Designing a helical minibinder against a PadR family regulator

A tryptophan on one helix was the most distinctive residue of the site studied here, on a DNA-binding transcriptional regulator of the PadR family from Actinomycetes. The binder was a 79-residue helical miniprotein. Every structure and every effect on binding described below came from computation, and none from experiment.

Target sequence: MLSEEPLHPYAMRQRIRARAYDRMPGVRFTSLYDAVRRLDDAGLVVANEPARAGNRPERTPFTITARGRAELAVWLEDALAADADADGLPAALSFMYPLGRDRVLELLTLRSSRLAATIDADESALAAAEADVENPIFLSEHHFQLARRRAERDWLTSFTAALSSGDLQWPT

Starting binder sequence: RSARSEARLAAAVALLIQVLQEFGVEDYDEVFDEADAAFLADYGDDDDDDDDDDDDALFDFLLRFILRLRLRLRRRRRR

Predicted structure:
């Protein structure tokens, strides 16, 4: 709350949602605009002309620059080949197609090799820890991480095999 | 702040723009309003962690938002 008007109901509900008015809502909207403005300043996106009263029937608020496309490609390649604990794989899988099937297979094969090494290390560490631990519940976080990594390994194996064999078609 | 955080944020914004262009979304203001409302609900409510990098929080949010948005748009178009 705390705009010109008493925003008492607004302030009471601000932990849940902002509702009123000028300052607080503008700040939240401005945060998203601030991020885009920083990227525009960096030459990664271009903001379009305002299309409010401009009455243009078709508009795109922002366009990716050639430089932005290059940075996106770098990020996609890193995310596809990254360690299994990295957080970008789902987005990379959704947007990987311009890299081409063979490049994606190459990157995911690198990821699989790193993941296999990580799983081997996890299994050895867990075996040693189980020999010492008083109660297996104290290893639950470790078991969870290993289960996650094994699931990803299994998915990667099936996915890359299907791409290699052609059972899963690459889009054209 | 760092070159890595900026590049990650730029990738997320580029992905959002790519999705809007891919599906011919005309009401981009509606998508921005939805994203802003969802970000505020997650960030300003119970995950008020100011010690984290703001760029990292926005990046994480945008990735989740984009994946959900794309799935929703594919289901509506389905052809």

In the starting model, the binder's first and third helices both lay against the target's tryptophan, Trp75, and its Phe95. The first also reached target Leu39 and Ile64, while the second covered target Leu32, Pro61 and Phe62. Each candidate was made by editing the template, the best binder up to that point, and was compared with it.

Benchmarked against the starting template, the candidate carrying Val13Ile and Asp45Tyr ranked about equally for predicted binding. Val13 had rested on target Leu39, whereas the longer isoleucine met target Leu32 and Val36. Tyr45 gave a binder loop a new contact with target Val27. These nonpolar contacts brought no net benefit, and neither edit was kept.

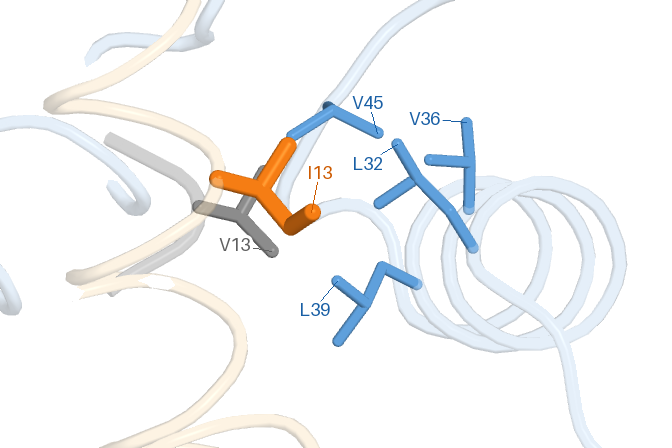
Val13Ile near target Leu32, Val36 and Leu39, with the old side chain in gray, the new one in orange and target residues in blue. Each close-up shows one of several predicted models, with close polar atoms joined by dashes; the text follows the consensus of the predictions, so the two can differ.

Judged against the template, Glu26His, Phe32Ile, Leu40Lys and Asp55Ser were predicted to diminish binding. No reliable pose emerged. Binder Phe32 had lain against target Leu32 and Phe62, and Asp55 had formed a salt bridge with target Arg38, while the other two positions only grazed the target. Losing the ring or the charge could have mattered.

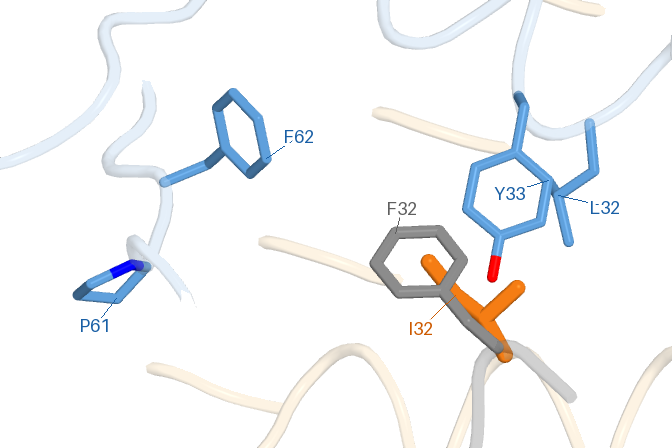
Phe32Ile near target Leu32, Tyr33, Pro61 and Phe62.

With Leu9Lys, Tyr28Asp, Leu58Phe and Leu63Phe, the complex was predicted to form far less readily, and its pose was again uncertain. Charges had replaced binder side chains resting on target Ala35 and Pro61. Rings had replaced Leu58, which skimmed target Leu32 and Ala35, and Leu63, which fitted against target Trp75 and Ala91. Charge on a nonpolar surface and crowding were both plausible causes.

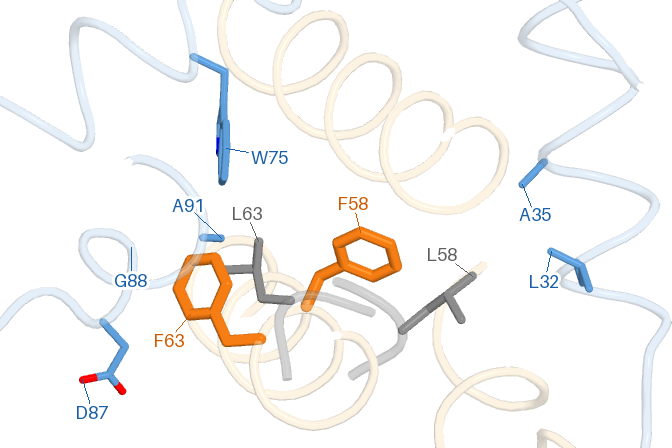
Leu63Phe and Leu58Phe near target Leu32, Ala35, Trp75 and Ala91.

The predicted affinity conferred by Ala11Thr and Leu15Ala trailed that of the template. On the first helix, position 11 kept target Leu72 but lost Trp75, and position 15 kept target Phe95 but lost Leu72. The binder shifted and picked up contacts with target Thr30, which apparently did not make up for the thinner hydrophobic packing.

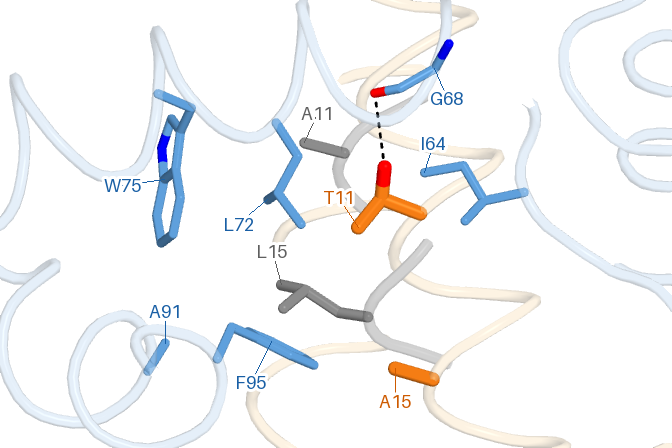
Ala11Thr and Leu15Ala near target Leu72, Trp75 and Phe95.

The candidate with Ala14Met and Leu58Phe ranked far higher than the template for predicted binding. Ala14 had reached only target Ile64, but the long, flexible methionine also reached Gly68 and Leu72, probably using the room beside the glycine. On the third helix, Phe58 spread over target Thr30, Ser31 and Leu32, where leucine had made only glancing contact. Binder Leu16 also settled onto target Leu32. Both edits seemed to fill vacant space, although their shares could not be separated. This candidate became the template.

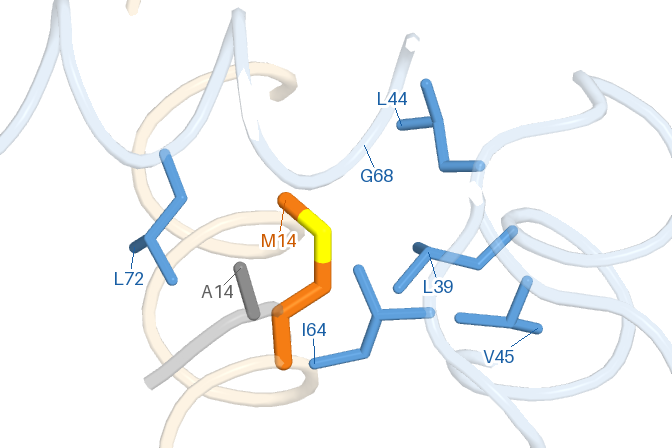
Ala14Met near target Ile64, Gly68 and Leu72.

Relative to this template, Arg8Gly, Ala11Leu, Leu16Met and Asp29Ser greatly diminished predicted binding. Binder positions 8 and 29 lost salt bridges to target Asp85 and Arg15, respectively, and Met16 no longer met target Leu32. Leu11 still touched target Trp75, but the pose moved and binder Met14 left target Ile64. Glycine may also have loosened the first helix.

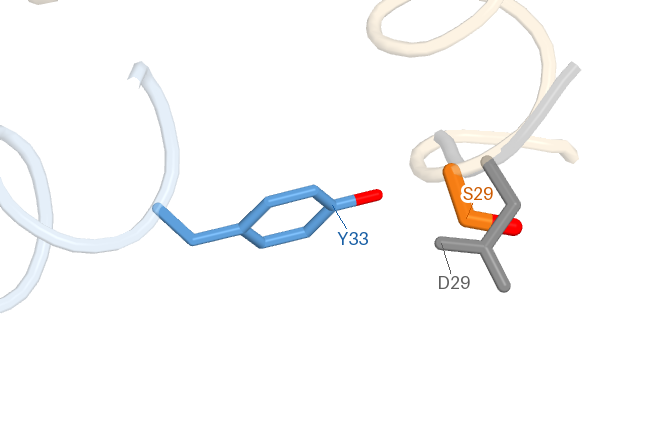
Asp29Ser near target Tyr33, with the old binder laid onto the new pose.

Upon Gly44Tyr and Asp60Lys, the complex was expected to form about as readily as before. Binder position 44, in a loop, made no lasting contact in either form. Lys60 turned a like-charge encounter with target Asp87 into a salt bridge. That brought no evident gain, perhaps because water competes well for surface charges, and the template was retained.

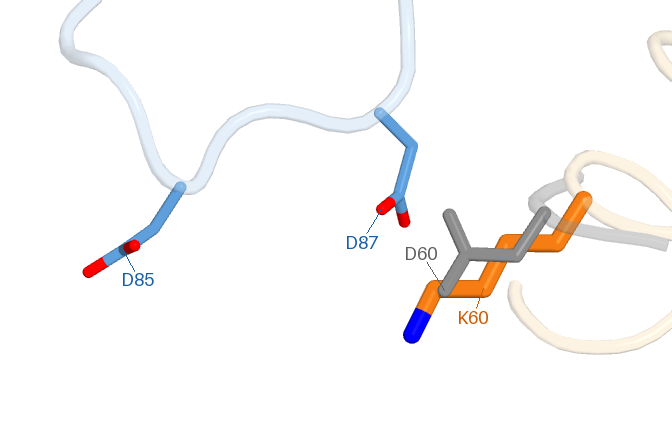
Asp60Lys near target Asp85 and Asp87.

The computed affinity with Ile17Trp, Phe59Leu, Leu63Ile and Arg70Tyr fell far below the template's. No dependable pose was found. Binder Ile17 had fitted against target Phe62 and Ile64, where tryptophan may have been too bulky. The other edits altered third-helix residues that had met target Trp75, Asp85, Ala91 and Phe95, and removed Arg70's hydrogen bond to the backbone of target Ser94.

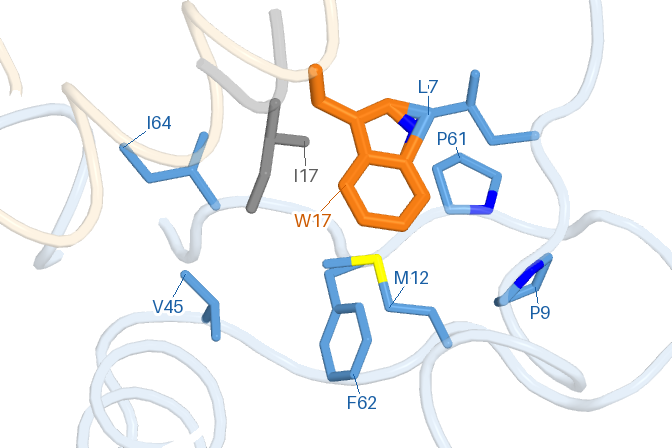
Ile17Trp near target Val45, Phe62 and Ile64.

Benchmarked against the template, the Tyr28Gln and Asp54Glu candidate ranked about equally for predicted binding. Tyr28 had covered target Thr60, Pro61 and Phe62. In a shifted pose, glutamine kept Pro61 and hydrogen-bonded to the backbone of Phe62, so a ring appeared dispensable there. Glu54, like the aspartate before it, only brushed target Thr30. The template stood.

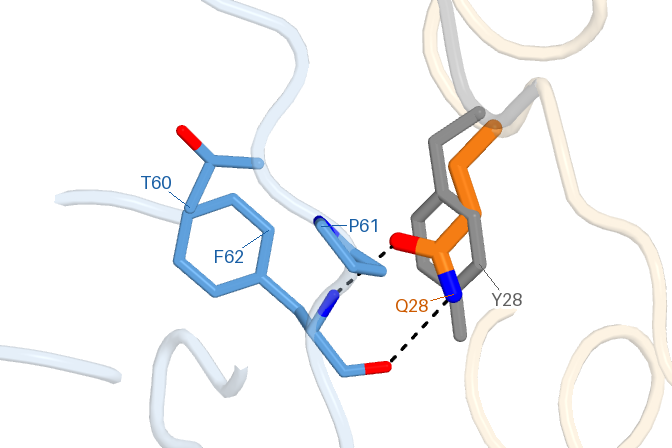
Tyr28Gln near target Thr60, Pro61 and Phe62, with the old binder laid onto the new pose.

Together, Ala11Arg, Asp49Ala, Asp51Ser and Phe59Val were predicted to diminish binding. Arg11 still touched target Trp75, but Val59 lost the phenylalanine's contacts with target Trp75 and Asp85. The two binder aspartates had made little or no contact. The pose shifted, separating binder Ala10 from target Leu39 and Leu63 from target Ala91, possibly to accommodate the large arginine.

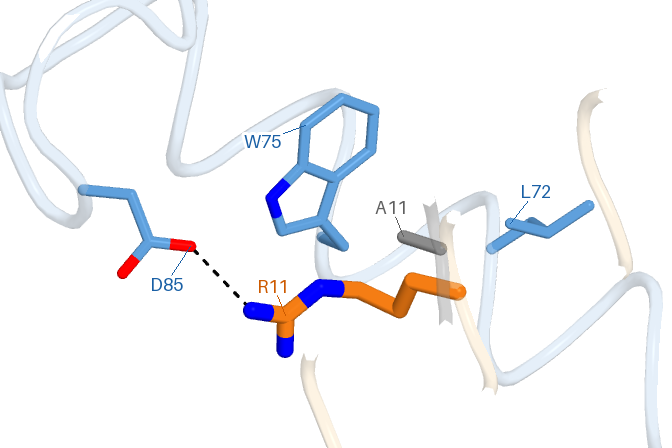
Ala11Arg near target Leu72, Trp75 and Asp85.

With Tyr28Leu and Leu67Ile, the modelled complex formed about as readily as the template's. Leu28 retained only target Phe62, and Ile67 kept target Pro90 but not Ala91. The binder moved, and its Arg8 paired with target Asp87. Reduced packing at these positions seemed tolerable, but neither edit was carried forward.

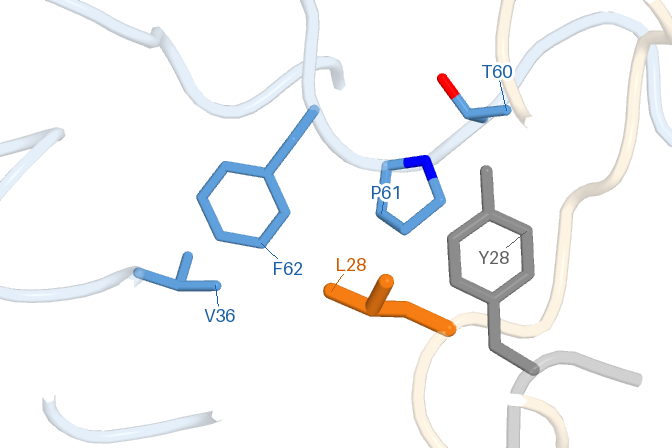
Tyr28Leu near target Thr60, Pro61 and Phe62.

The affinity predicted for Arg4Val and Leu15Val trailed that of the template. Binder position 4 had no stable partner before or after. Val15 still touched target Leu72 and Phe95, but the pose changed, taking Ala10 off target Leu39 and Leu67 off target Pro90 and Ala91. As with alanine earlier, a shorter side chain at 15 may have forced the binder to reseat.

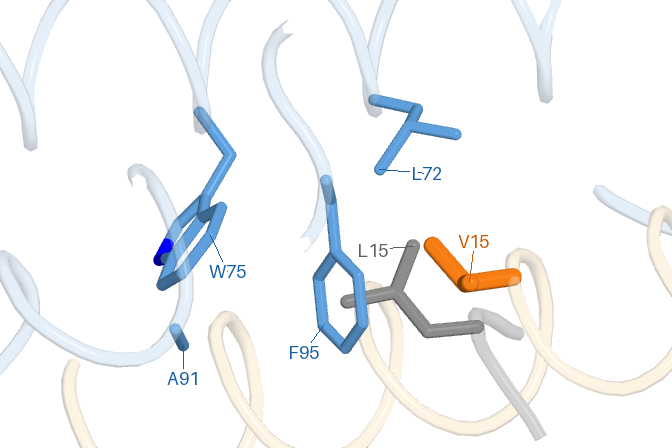
Leu15Val near target Leu72, Trp75 and Phe95.

The candidate pairing Arg4Val with Phe59Ile ranked about level with the template for predicted binding. Ile59 gave up target Trp75 and Asp85, and binder Leu63 lost target Ala91, at no clear cost. The ring at 59 was therefore probably not essential. Arg4Val again made no contact, which pointed to Leu15Val as the likelier cause of the preceding loss. The template was unchanged.

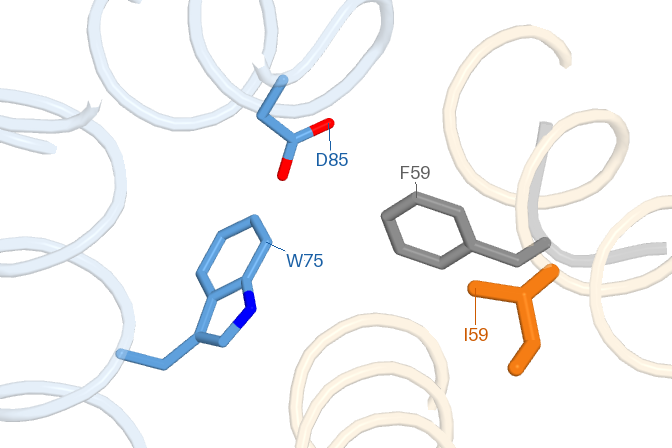
Phe59Ile near target Trp75 and Asp85.

Judged against the template, Arg4Leu, Glu6Ala, Met14Leu and Phe58Leu diminished predicted binding. Leu4 stayed clear of the target, and Leu14 kept methionine's partners while adding target Leu39 and Leu44. However, Ala6 lost a salt bridge to target Arg38, Leu58 withdrew from target Ser31 and Leu32, and Ala10 lost target Leu39. The result was consistent with a role for the ring at 58, without isolating it.

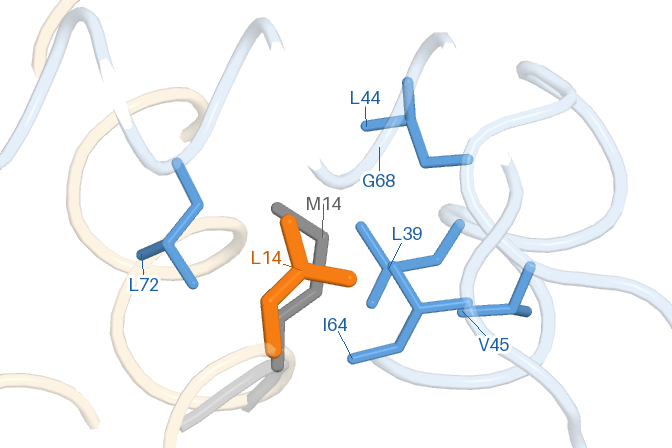
Met14Leu near target Leu39, Leu44, Ile64, Gly68 and Leu72.

Upon Ala10Ile, Phe32Tyr, Phe58Pro and Arg70Gln, the complex was predicted to form far less readily. In a displaced pose, Ile10 still met target Leu39, but Tyr32 left the phenylalanine's seat on target Leu32, Tyr33 and Val36. Pro58 lost its hold on the target and probably disturbed the third helix, since proline lacks a backbone amide hydrogen. Gln70 kept target Phe95 but not the hydrogen bond to Ser94.

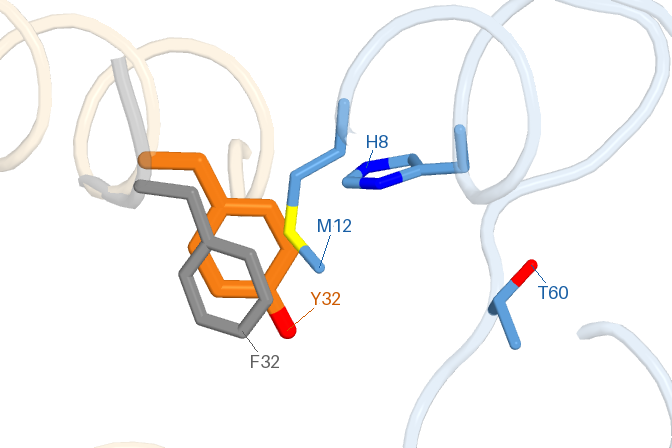
Phe32Tyr near target His8, Met12 and Thr60, with the old binder laid onto the new pose.

The computed affinity conferred by Gln21His and Leu40Glu roughly equalled the template's. His21 stayed against target Thr60 but lost the hydrogen bonds to it and to the backbone of target Phe62, while Glu40 left target Phe29. Elsewhere, binder Asp54 paired with target Arg28 as Glu6 parted from target Arg38. These exchanges may have balanced out, and the edits were set aside.

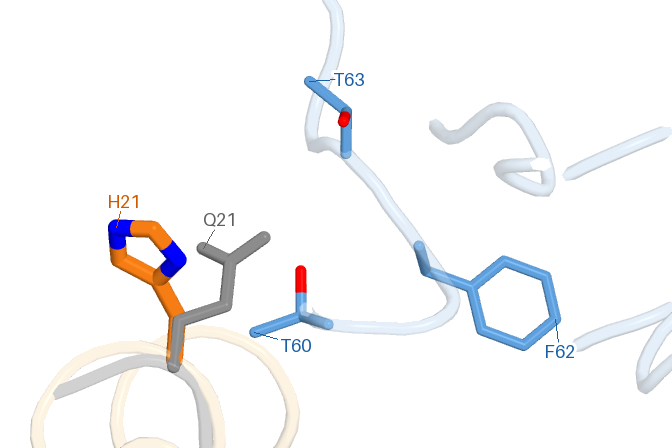
Gln21His near target Thr60, Phe62 and Thr63.

Benchmarked against the template, the candidate with Gln18Ile, Asp49Glu, Asp54Glu and Phe59Tyr ranked higher for predicted binding. Gln18 had touched only target Ile64, whereas isoleucine spanned Ile64 and Phe95, a nonpolar side chain between nonpolar partners. Tyr59 kept its ring against target Trp75 and added a hydrogen bond to it, and binder Leu15 now reached Trp75 too. Glu54 lay on target Phe29 and Thr30 and bonded to the latter's backbone, although the same edit had brought no gain alongside Tyr28Gln. Glu49 made no steady contact. No single edit could be credited, and all four passed into the new template.

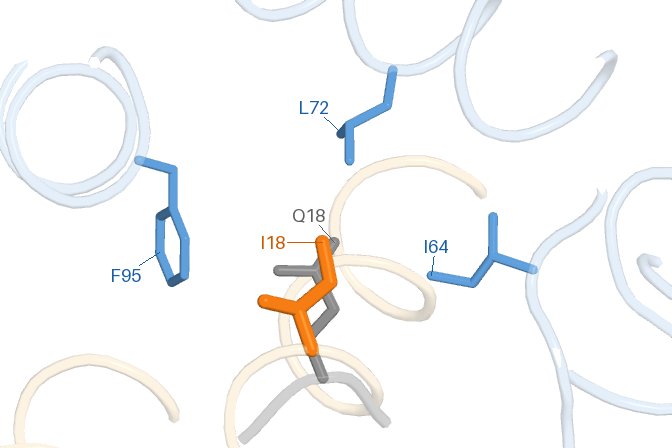
Gln18Ile near target Ile64, Leu72 and Phe95.

Judged against that template, Tyr28Glu and Asp60Arg greatly diminished predicted binding. Glu28 lost target Pro61 and Phe62, and as the pose shifted, binder Phe32 left target Leu32 and Tyr33. Arg60 lay against target Asp87 without forming a salt bridge. Lysine at 60 and uncharged replacements at 28 had been tolerated, while aspartate at 28 had also accompanied a large loss, so negative charge at 28 was the likelier cause.

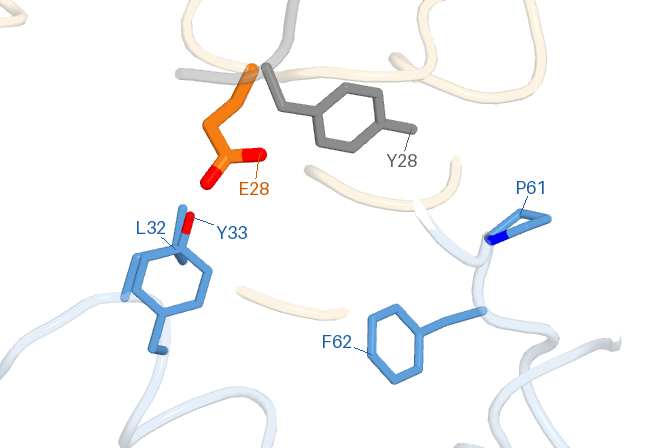
Tyr28Glu near target Leu32, Tyr33, Pro61 and Phe62.

The best design overall thus carried Ala14Met, Gln18Ile, Asp49Glu, Asp54Glu, Leu58Phe and Phe59Tyr. Its predicted binding far exceeded that of the starting binder, and its interface was modelled with confidence.

Final binder sequence: RSARSEARLAAAVMLLIIVLQEFGVEDYDEVFDEADAAFLADYGDDDDEDDDDEDDAFYDFLLRFILRLRLRLRRRRRR

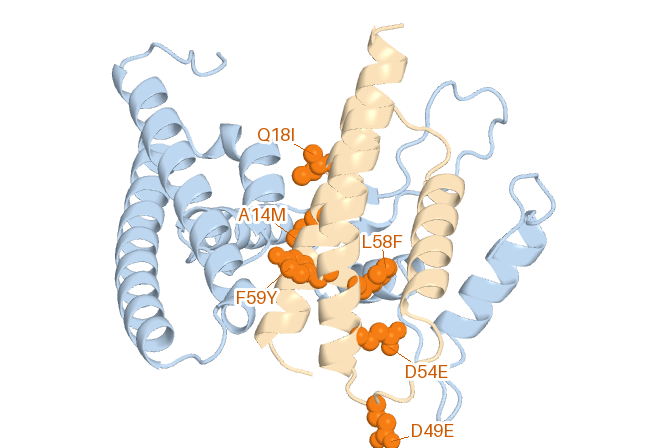
The whole final complex, with the target in pale blue, the binder in pale orange and side chains that differ from the start as orange spheres.

The predictions favored a well-filled hydrophobic interface. On the binder's first helix, that meant methionine at 14 reaching target Gly68 and Leu72, leucine at 15 against target Leu72, Trp75 and Phe95, and isoleucines at 17 and 18 against target Ile64. Phenylalanines at binder positions 32 and 58 both covered target Leu32. Tyrosine at 59 offered target Trp75 a hydrogen bond, although a ring there was not required, and the best design retained Leu63 on target Ala91 and Arg70 on the backbone of target Ser94.

The predictions disfavored candidates with a shortened side chain at binder position 15, anything larger than alanine at 11, tryptophan at 17, an acid at 28, a replacement for Phe32 or proline at 58, though each was tried only alongside other edits. Loop tyrosines and a salt bridge to target Asp87 offered no evident advantage. The predicted gains came when side chains reached further onto the target's nonpolar surface while the established packing stayed in place.